Mutations in a nanobody designed against a Hydrogenimonas CZB domain

The target is a CZB domain-containing protein from Hydrogenimonas, possibly a single domain of it: MKIDHIVFKSKAYTTVLNERSELVEEFSDHHSCRMGKWYYEGAGKRFFSHTKAYKAMEGPHATVHKMVLETIPCALEKNCLTHEKRELVVKNFSKMEEASNTLFKLIREMIREANADIIDIIEPMQKSA

The starting binder is a nanobody, numbered sequentially rather than by an antibody scheme: EVQLVESGGGVVQPGGSLRLSCAASGSLANAINMAWYRQAPGKQRELVALILSGSIISSADSVKGRFTISRVNAKDTVYLQMNSLRPEDTALYYCYMIYDFGTGNVKYWGQGTLVTVSS

Co-folded model of the target and the binder:
């Protein structure tokens, strides 16, 4: 999960800095990535959706993808390094990094909160078994 | 499985216009990214225009201001409007889409439609 997010960011930086136009079409919103699938349809929803940190993750996760998607077309247009677009790239990737840091903090909090809840889950199963 | 079928290619004079169509057999509601690529003889295939995440539209520097990608979801069709055509636009044009079927993203290519720009 964290590794996939780091790879996403690394690919975004590579695409913009080297104007890798062929990579632009590989970016998508936060619903279509592996973390999004985990969150909306997978184990994230089933096992963590009761935690406050899980509920708080959607916004930062969406912001990471939004900032990249709004920026990445410059690599196809071959204008990422022009004066005007360079300022946009810096602004948007700074917002993306802030959201990314919030997201990682929430992942750690979610794991701590879920571990504290594990006794409540196990005890009912033991009583019913 | 989704099939993509391009049409609208042909021979045009420099300065002319063409509109390419890409009919998808699957609903565009499930397509997250849509693009046109082209490949000229002896050259690598290149991305020409795209729609990202259903809404963000962009085109390559080489065709900026001349080519416009669009879609009509009700027809499950993506278009490339090509204006002010030049001899260097001569290529085989491919439709490309990424579909999200829930378990993963699947990439589809059309067979291509030929555009020839010559006097």
């Amino acid at each position: 999960m964290k590794i996939d997010h780091i790879v996403f960011k690394s690919k975004a930086y590579t695409t913009v800095l080297n104007e890798r136009s062929e990579l632009v079409e590989e970016f998508s919103d936060h619903h279509s990535c592996r973390m999004g699938k985990w969150y909306y349809e997978g184990a994230g929803k089933r096992f963590f959706s009761h935690t406050k940190a899980y509920k708080a993750m959607e916004g930062p996760h969406a912001t990471v993808h939004k900032m990249v998607l709004e920026t990445i077309p410059c690599a196809l247009e071959k204008n990422c390094l022009t004066h005007e677009k360079r300022e946009l790239v810096v602004k948007n990737f700074s917002k993306m990094e802030e959201a990314s840091n919030t997201l990682f903090k929430l992942i750690r909090e979610m794991i701590r909160e879920a571990n504290a809840d594990i006794i409540d889950i196990i005890e009912p199963m033991q009583k019913s078994a | 499985e989704v099939q993509l079928v391009e049409s609208g290619g042909g021979v045009v004079q420099p300065g002319g216009s063409l509109r390419l169509s890409c009919a998808a057999s699957g609903s565009l509601a499930n397509a997250i990214n849509m693009a046109w690529y082209r490949q000229a003889p002896g050259k690598q295939r290149e991305l020409v225009a795209l729609i990202l995440s259903g809404s963000i539209i962009s085109s390559a520097d080489s065709v900026k201001g001349r080519f416009t990608i669009s879609r009509v979801n009700a027809k499950d069709t993506v278009y490339l409007q090509m204006n002010s055509l030049r001899p260097e636009d001569t290529a085989l044009y491919y439709c490309y889409m990424i579909y999200d079927f829930g378990t993963g993203n699947v990439k589809y290519w059309g067979q291509g439609t030929l555009v020839t720009v010559s006097s």

All structures and changes in binding described here are predictions, not measurements.

The first trial is S53V in CDR2, where the binder's Ser53 makes only marginal contact with target Asp29 and Leu69. Relative to the baseline (the best design so far, here the starting one), S53V weakens the predicted association with the target. Valine packs against target Ser28, Asp29 and Leu69, so added contact is not enough. A branched, nonpolar group may be poorly suited to this partly polar site.

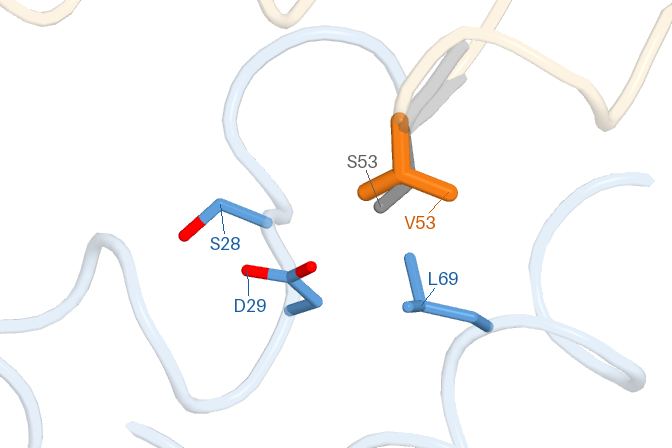
S53V beside target Ser28, Asp29 and Leu69, with the old side chain in gray, the new one in orange and target residues in blue. Only one of the repeated predictions is pictured each time, with dashes for its possible hydrogen bonds; a bond that most other predictions lack is treated as absent in the text.

N33Q lengthens a CDR1 side chain that hydrogen-bonds to the backbone of target Glu25 and Phe27. With N33Q, predicted binding weakens sharply. The variant has no reliably modelled position on the target. Glutamine keeps the amide, but its extra methylene probably carries that group out of register with backbone atoms that have little freedom to follow.

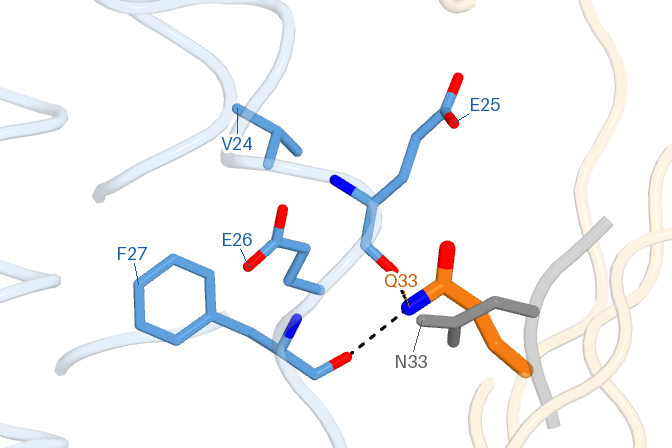
N33Q with target Val24, Glu25, Glu26 and Phe27.

S59L replaces a CDR2 serine that only brushes target Leu76 and Glu77. Given S59L, the variant is expected to fall far short of the baseline in binding the target. No dependable bound arrangement emerges. The faint contacts of serine do not explain so large a loss, although a change here could disturb the binder's Ser58, Ala60 and Asp61, all of which engage the target.

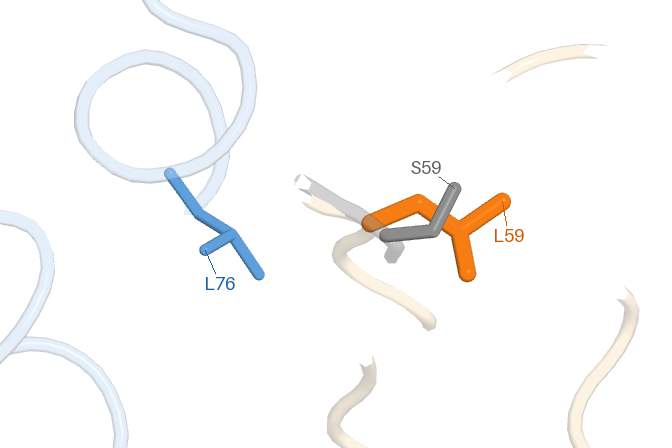
S59L, laid onto the earlier design's pose, with target Leu76.

L50K puts a charge in place of a CDR2 leucine that rests against target Val24, Glu25 and Leu76. Relative to the baseline, L50K greatly weakens the predicted association, and the placement of the binder becomes uncertain. Although Glu25 offers an opposite charge, Val24 and Leu76 form a nonpolar surface, where burying lysine is likely to cost more than a salt bridge could return.

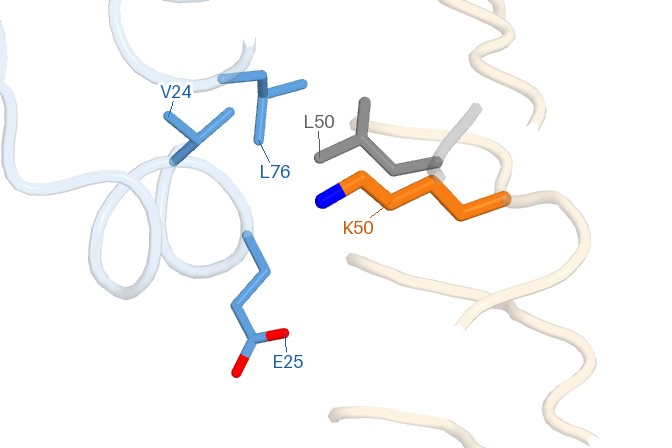
L50K with target Val24, Glu25 and Leu76.

S58H enlarges a CDR2 residue that hydrogen-bonds to target Glu77. With S58H, modelled binding weakens. Histidine keeps that bond and packs against target Pro73, but the binder shifts. Its Leu52 and Ile56 reach target Ile72 and Glu70, respectively, and its Asp61 gains a backbone hydrogen bond to Glu77. Meanwhile, binder Asn33 loses its bonds to the backbone of target Glu25 and Phe27, and binder Tyr37 loses its bond to Glu25. The ring appears to be accommodated at the expense of more valuable polar contacts.

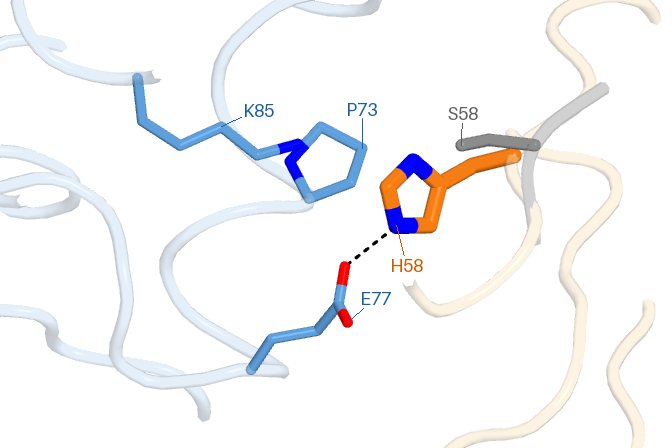
S58H, with the old binder laid onto the new pose, beside target Pro73, Glu77 and Lys85.

G104E adds an acidic side chain in CDR3, where Gly104 has no persistent contact with the target. Given G104E, the variant is expected to bind better than the baseline, and it becomes the new baseline. Glu104 itself only grazes target Lys37, but the neighbouring binder residue Asn105 now hydrogen-bonds to Lys37 and to the backbone of target Ser32. Binder Tyr37 and Leu47 lose their contacts with target Glu25. The gain may come from a better-positioned loop, since glutamate is less flexible in the backbone than glycine, together with attraction to the lysine.

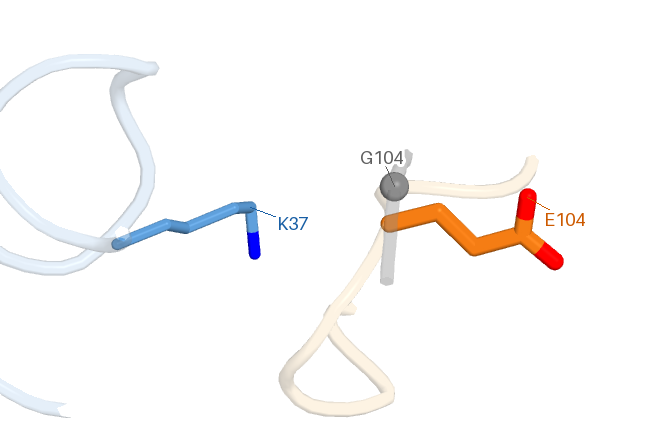
G104E with target Lys37.

L52Y introduces an aromatic ring in CDR2, where Leu52 lies against target Val24, Glu25 and Leu69. Relative to the baseline, L52Y markedly weakens the predicted association. The variant cannot be placed on the target with confidence, plausibly because the long, rigid ring does not fit the space that leucine fills.

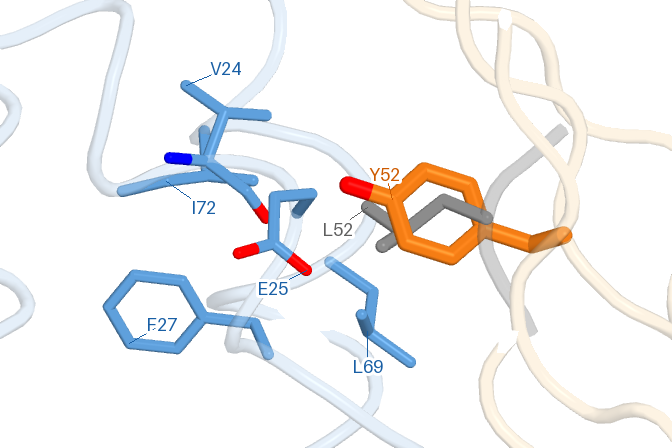
L52Y, laid onto the earlier design's pose, with target Val24, Glu25, Phe27, Leu69 and Ile72.

L52G removes the same side chain, which bridges target Val24, Glu25 and Leu69. With L52G, predicted binding drops steeply. Again no credible complex is obtained. Glycine would leave a gap over the nonpolar surface and could loosen CDR2, so the position seems to need filling as well as freedom from crowding.

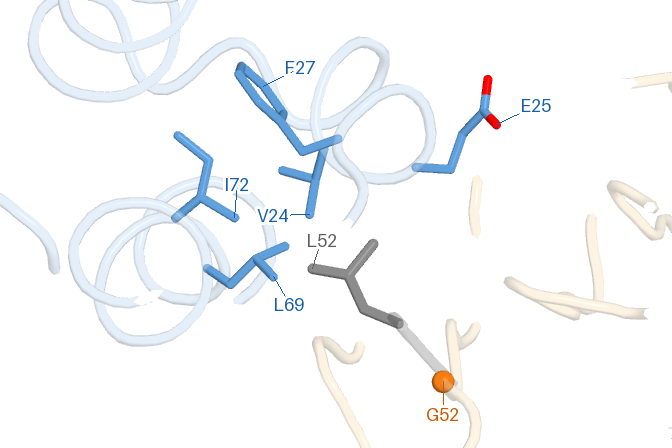
L52G, laid onto the earlier design's pose, with target Val24, Glu25, Phe27, Leu69 and Ile72.

L52I exchanges that leucine, with its contacts to target Val24, Glu25 and Leu69, for an isomer. Given L52I, the variant is expected to bind less well than the baseline. Isoleucine sits only loosely against target Val24, Phe27, Leu69 and Ile72, and binder Ser53 trades the packing it has on Leu69 in the baseline for a hydrogen bond to the backbone of target Asp29. Size and hydrophobicity are essentially unchanged, which points to the position of the branch as the cause.

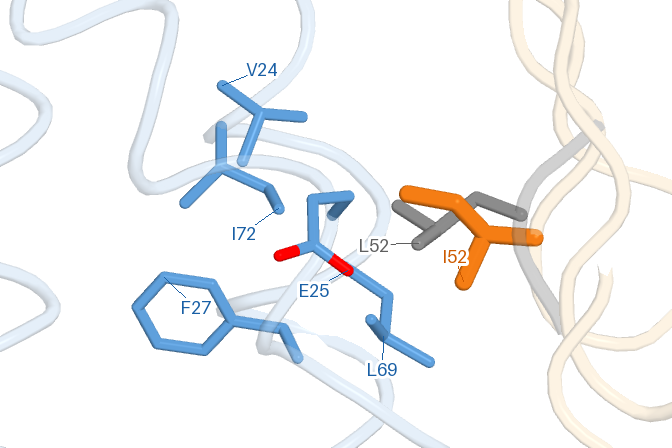
L52I with target Val24, Glu25, Phe27, Leu69 and Ile72.

L50F substitutes a larger nonpolar residue for the leucine that contacts target Val24, Glu25 and Leu76. Relative to the baseline, L50F substantially weakens the predicted association. Phenylalanine retains Val24 and Leu76 and reaches target Pro73, but no longer packs on Glu25. Binder Ile56 also meets Pro73, while Ser53 leaves target Leu69 for the backbone of Asp29. The ring probably displaces CDR2, and together with L50K this suggests that the site selects for both shape and nonpolar character.

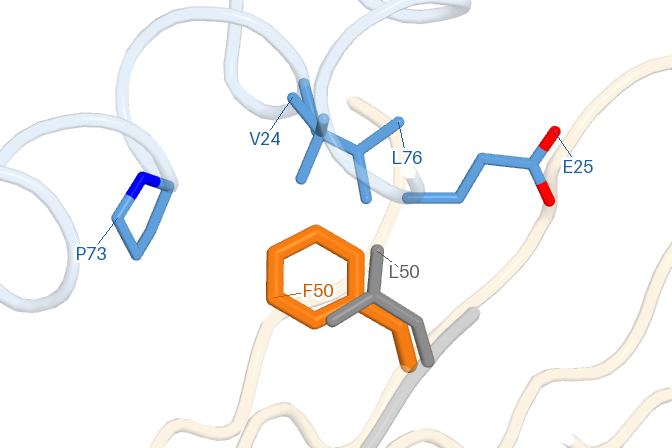
L50F with target Val24, Glu25, Pro73 and Leu76.

S58F places a phenyl ring where the binder's serine hydrogen-bonds to target Glu77. With S58F, predicted binding weakens severely. The model yields no trustworthy binding geometry. Phenylalanine brings bulk, as histidine does, but cannot preserve the hydrogen bond, which may be why it fares worse still.

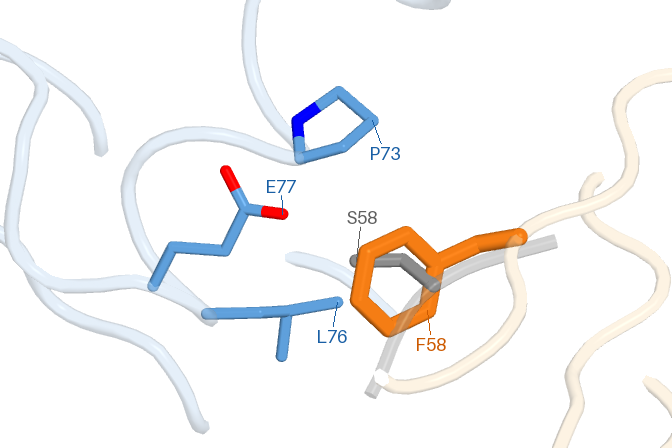
S58F with target Pro73, Leu76 and Glu77.

T103E adds another acidic residue to CDR3, where Thr103 lightly touches target Lys37 and Glu41. Given T103E, the variant is expected to roughly equal the baseline in binding, and the mutation is not carried forward. Glutamate makes only glancing contact with Lys37 and forms no salt bridge. The side chain is probably exposed to solvent, where a charge near a possible partner adds little.

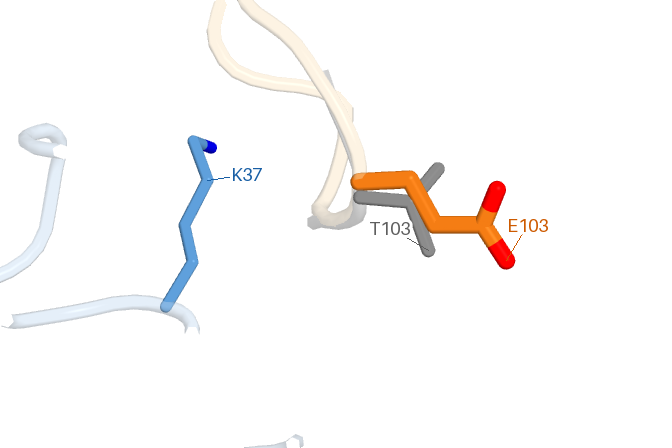
T103E with target Lys37.

S59P constrains the backbone at the serine that skims target Leu76 and Glu77. Relative to the baseline, S59P strongly weakens the predicted association, leaving the binder without a well-defined pose. Proline lacks a backbone amide hydrogen and could distort this strand. Since leucine is also poorly tolerated, Ser59 may support the local structure in a way that its target contacts do not reveal.

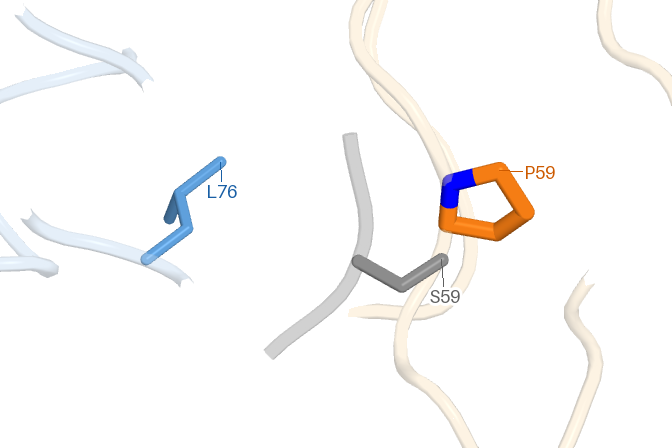
S59P with target Leu76.

I98K introduces a positive charge in CDR3, where Ile98 is barely in reach of target Glu25. With I98K, predicted binding improves, and the mutation joins G104E in the baseline. Lysine forms a salt bridge with Glu25 and a hydrogen bond to its backbone, and binder Asn33 gains a hydrogen bond to the Glu25 side chain. Binder Leu50 loses its packing on target Leu76, and Leu52 its packing on Glu25, but the polar gains seem to outweigh this. Unlike L50K, the mutation supplies a partner for Glu25 without placing a charge on the nonpolar patch.

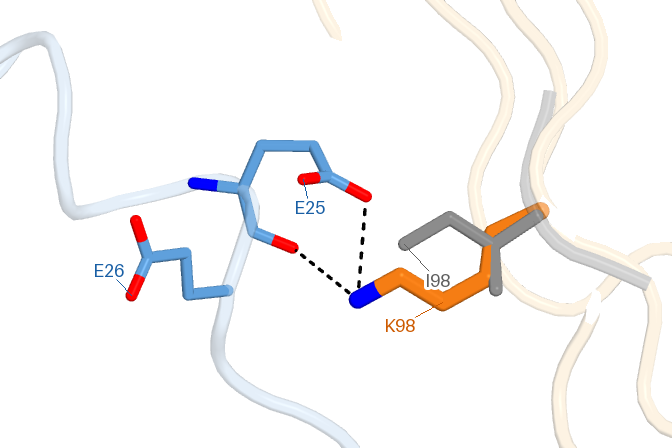
I98K with target Glu25 and Glu26.

G54K adds a lysine to CDR2 at a glycine that has no lasting contact with the target. Given G54K, the variant is expected to surpass the baseline in binding, and it is carried forward with G104E and I98K. Lys54 makes no steady contact either, so the interface does not explain the gain. An effect on loop conformation or a long-range attraction to acidic target residues is possible.

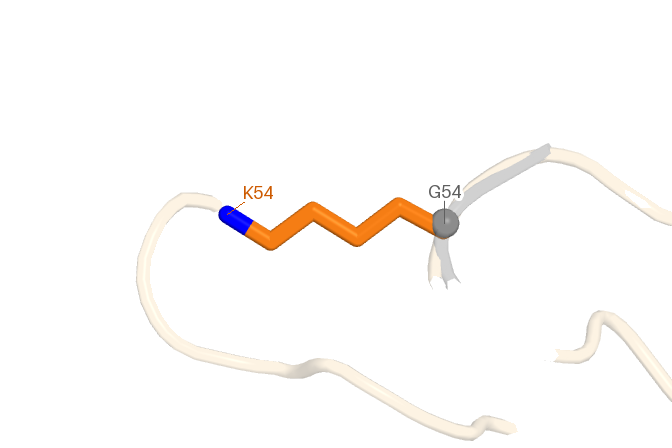
G54K, with no target residue close enough to be drawn.

L52N puts a polar residue of similar shape in place of Leu52, which in the current baseline packs on target Leu69. Relative to the baseline, L52N greatly weakens the predicted association. Asparagine hardly reaches Leu69, binder Ser53 loses that residue, and binder Leu50 and Asn33 lose their packing on target Val24 and hydrogen bond to the Glu25 side chain, respectively. New packing of binder Ile32 on target Ser32, and of binder Ser58 on target Pro73 and Leu76, does not compensate. With the other substitutions here, this suggests that the site needs both the hydrophobicity and the shape of leucine.

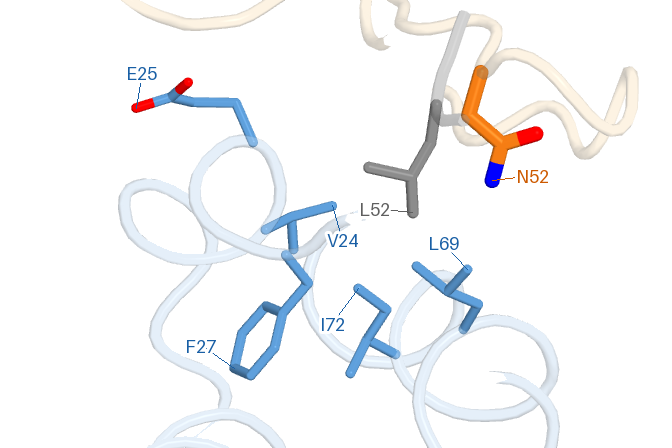
L52N with target Val24, Glu25, Phe27, Leu69 and Ile72.

S53F replaces Ser53, which now packs against target Leu69, with an aromatic residue. With S53F, predicted binding weakens greatly. Phenylalanine contacts target Asp29 and Leu69, but binder Asn33 loses its hydrogen bond to the backbone of target Phe27. As with valine, more contact accompanies a poorer result, and the greater loss with the larger residue is consistent with crowding.

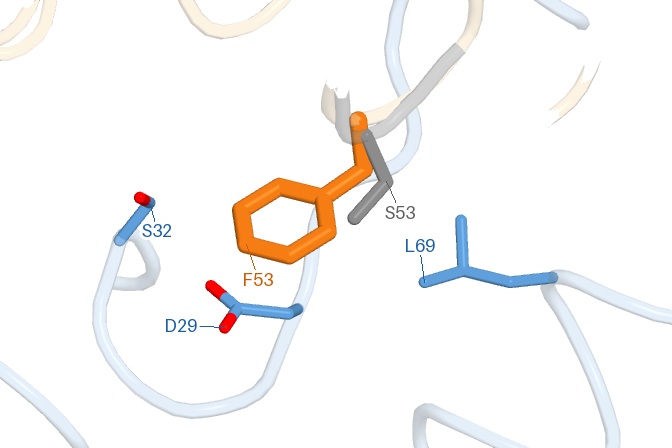
S53F with target Asp29, Ser32 and Leu69.

The best design overall carries G54K/I98K/G104E and is predicted to bind far better than the starting nanobody, with a confidently modelled interface. Its sequence is: EVQLVESGGGVVQPGGSLRLSCAASGSLANAINMAWYRQAPGKQRELVALILSKSIISSADSVKGRFTISRVNAKDTVYLQMNSLRPEDTALYYCYMKYDFGTENVKYWGQGTLVTVSS

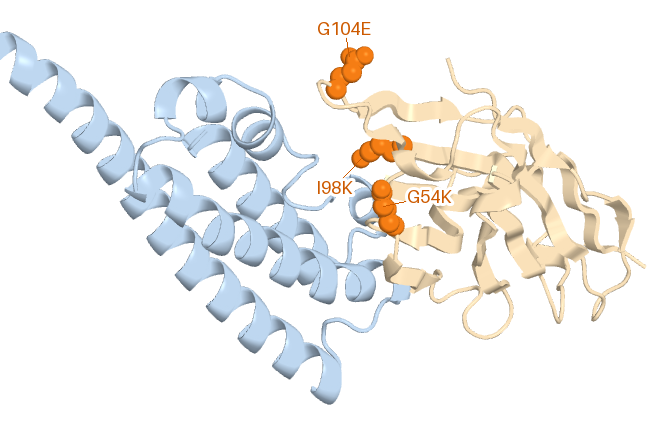
The whole final complex, with the target in pale blue, the binder in pale orange and the side chains that differ from the start as orange spheres.

For this target, the predictions favor a binder that surrounds Glu25 with polar partners. The binder's Asn33, Tyr96 and Lys98 fill this role, and the short amide of Asn33 also reaches the backbone of target Phe27. Around target Ser32 and Lys37 they favor acidic and hydrogen-bonding groups in CDR3, with Asp100, Asn105 and the Gly102 backbone making the contacts and Glu104 nearby. Lysine is preferred to glycine at binder position 54, for reasons that remain unclear.

The nonpolar surface of target Val24, Leu69 and Leu76 is best met in these models by aliphatic side chains: leucine at binder positions 50 and 52, supported by Leu47, Ile56 and Ala60, which were not varied. Binder Ser58 hydrogen-bonds to target Glu77, Asp61 pairs backbone to backbone with Leu76, and serine is also preferred at positions 53 and 59. The predictions argue against aromatic rings at binder positions 50, 52, 53 and 58, against charged, polar or missing side chains on the nonpolar patch, against lengthening Asn33, and against gaining packing at the cost of the hydrogen bonds to the backbone of target Glu25 and Phe27.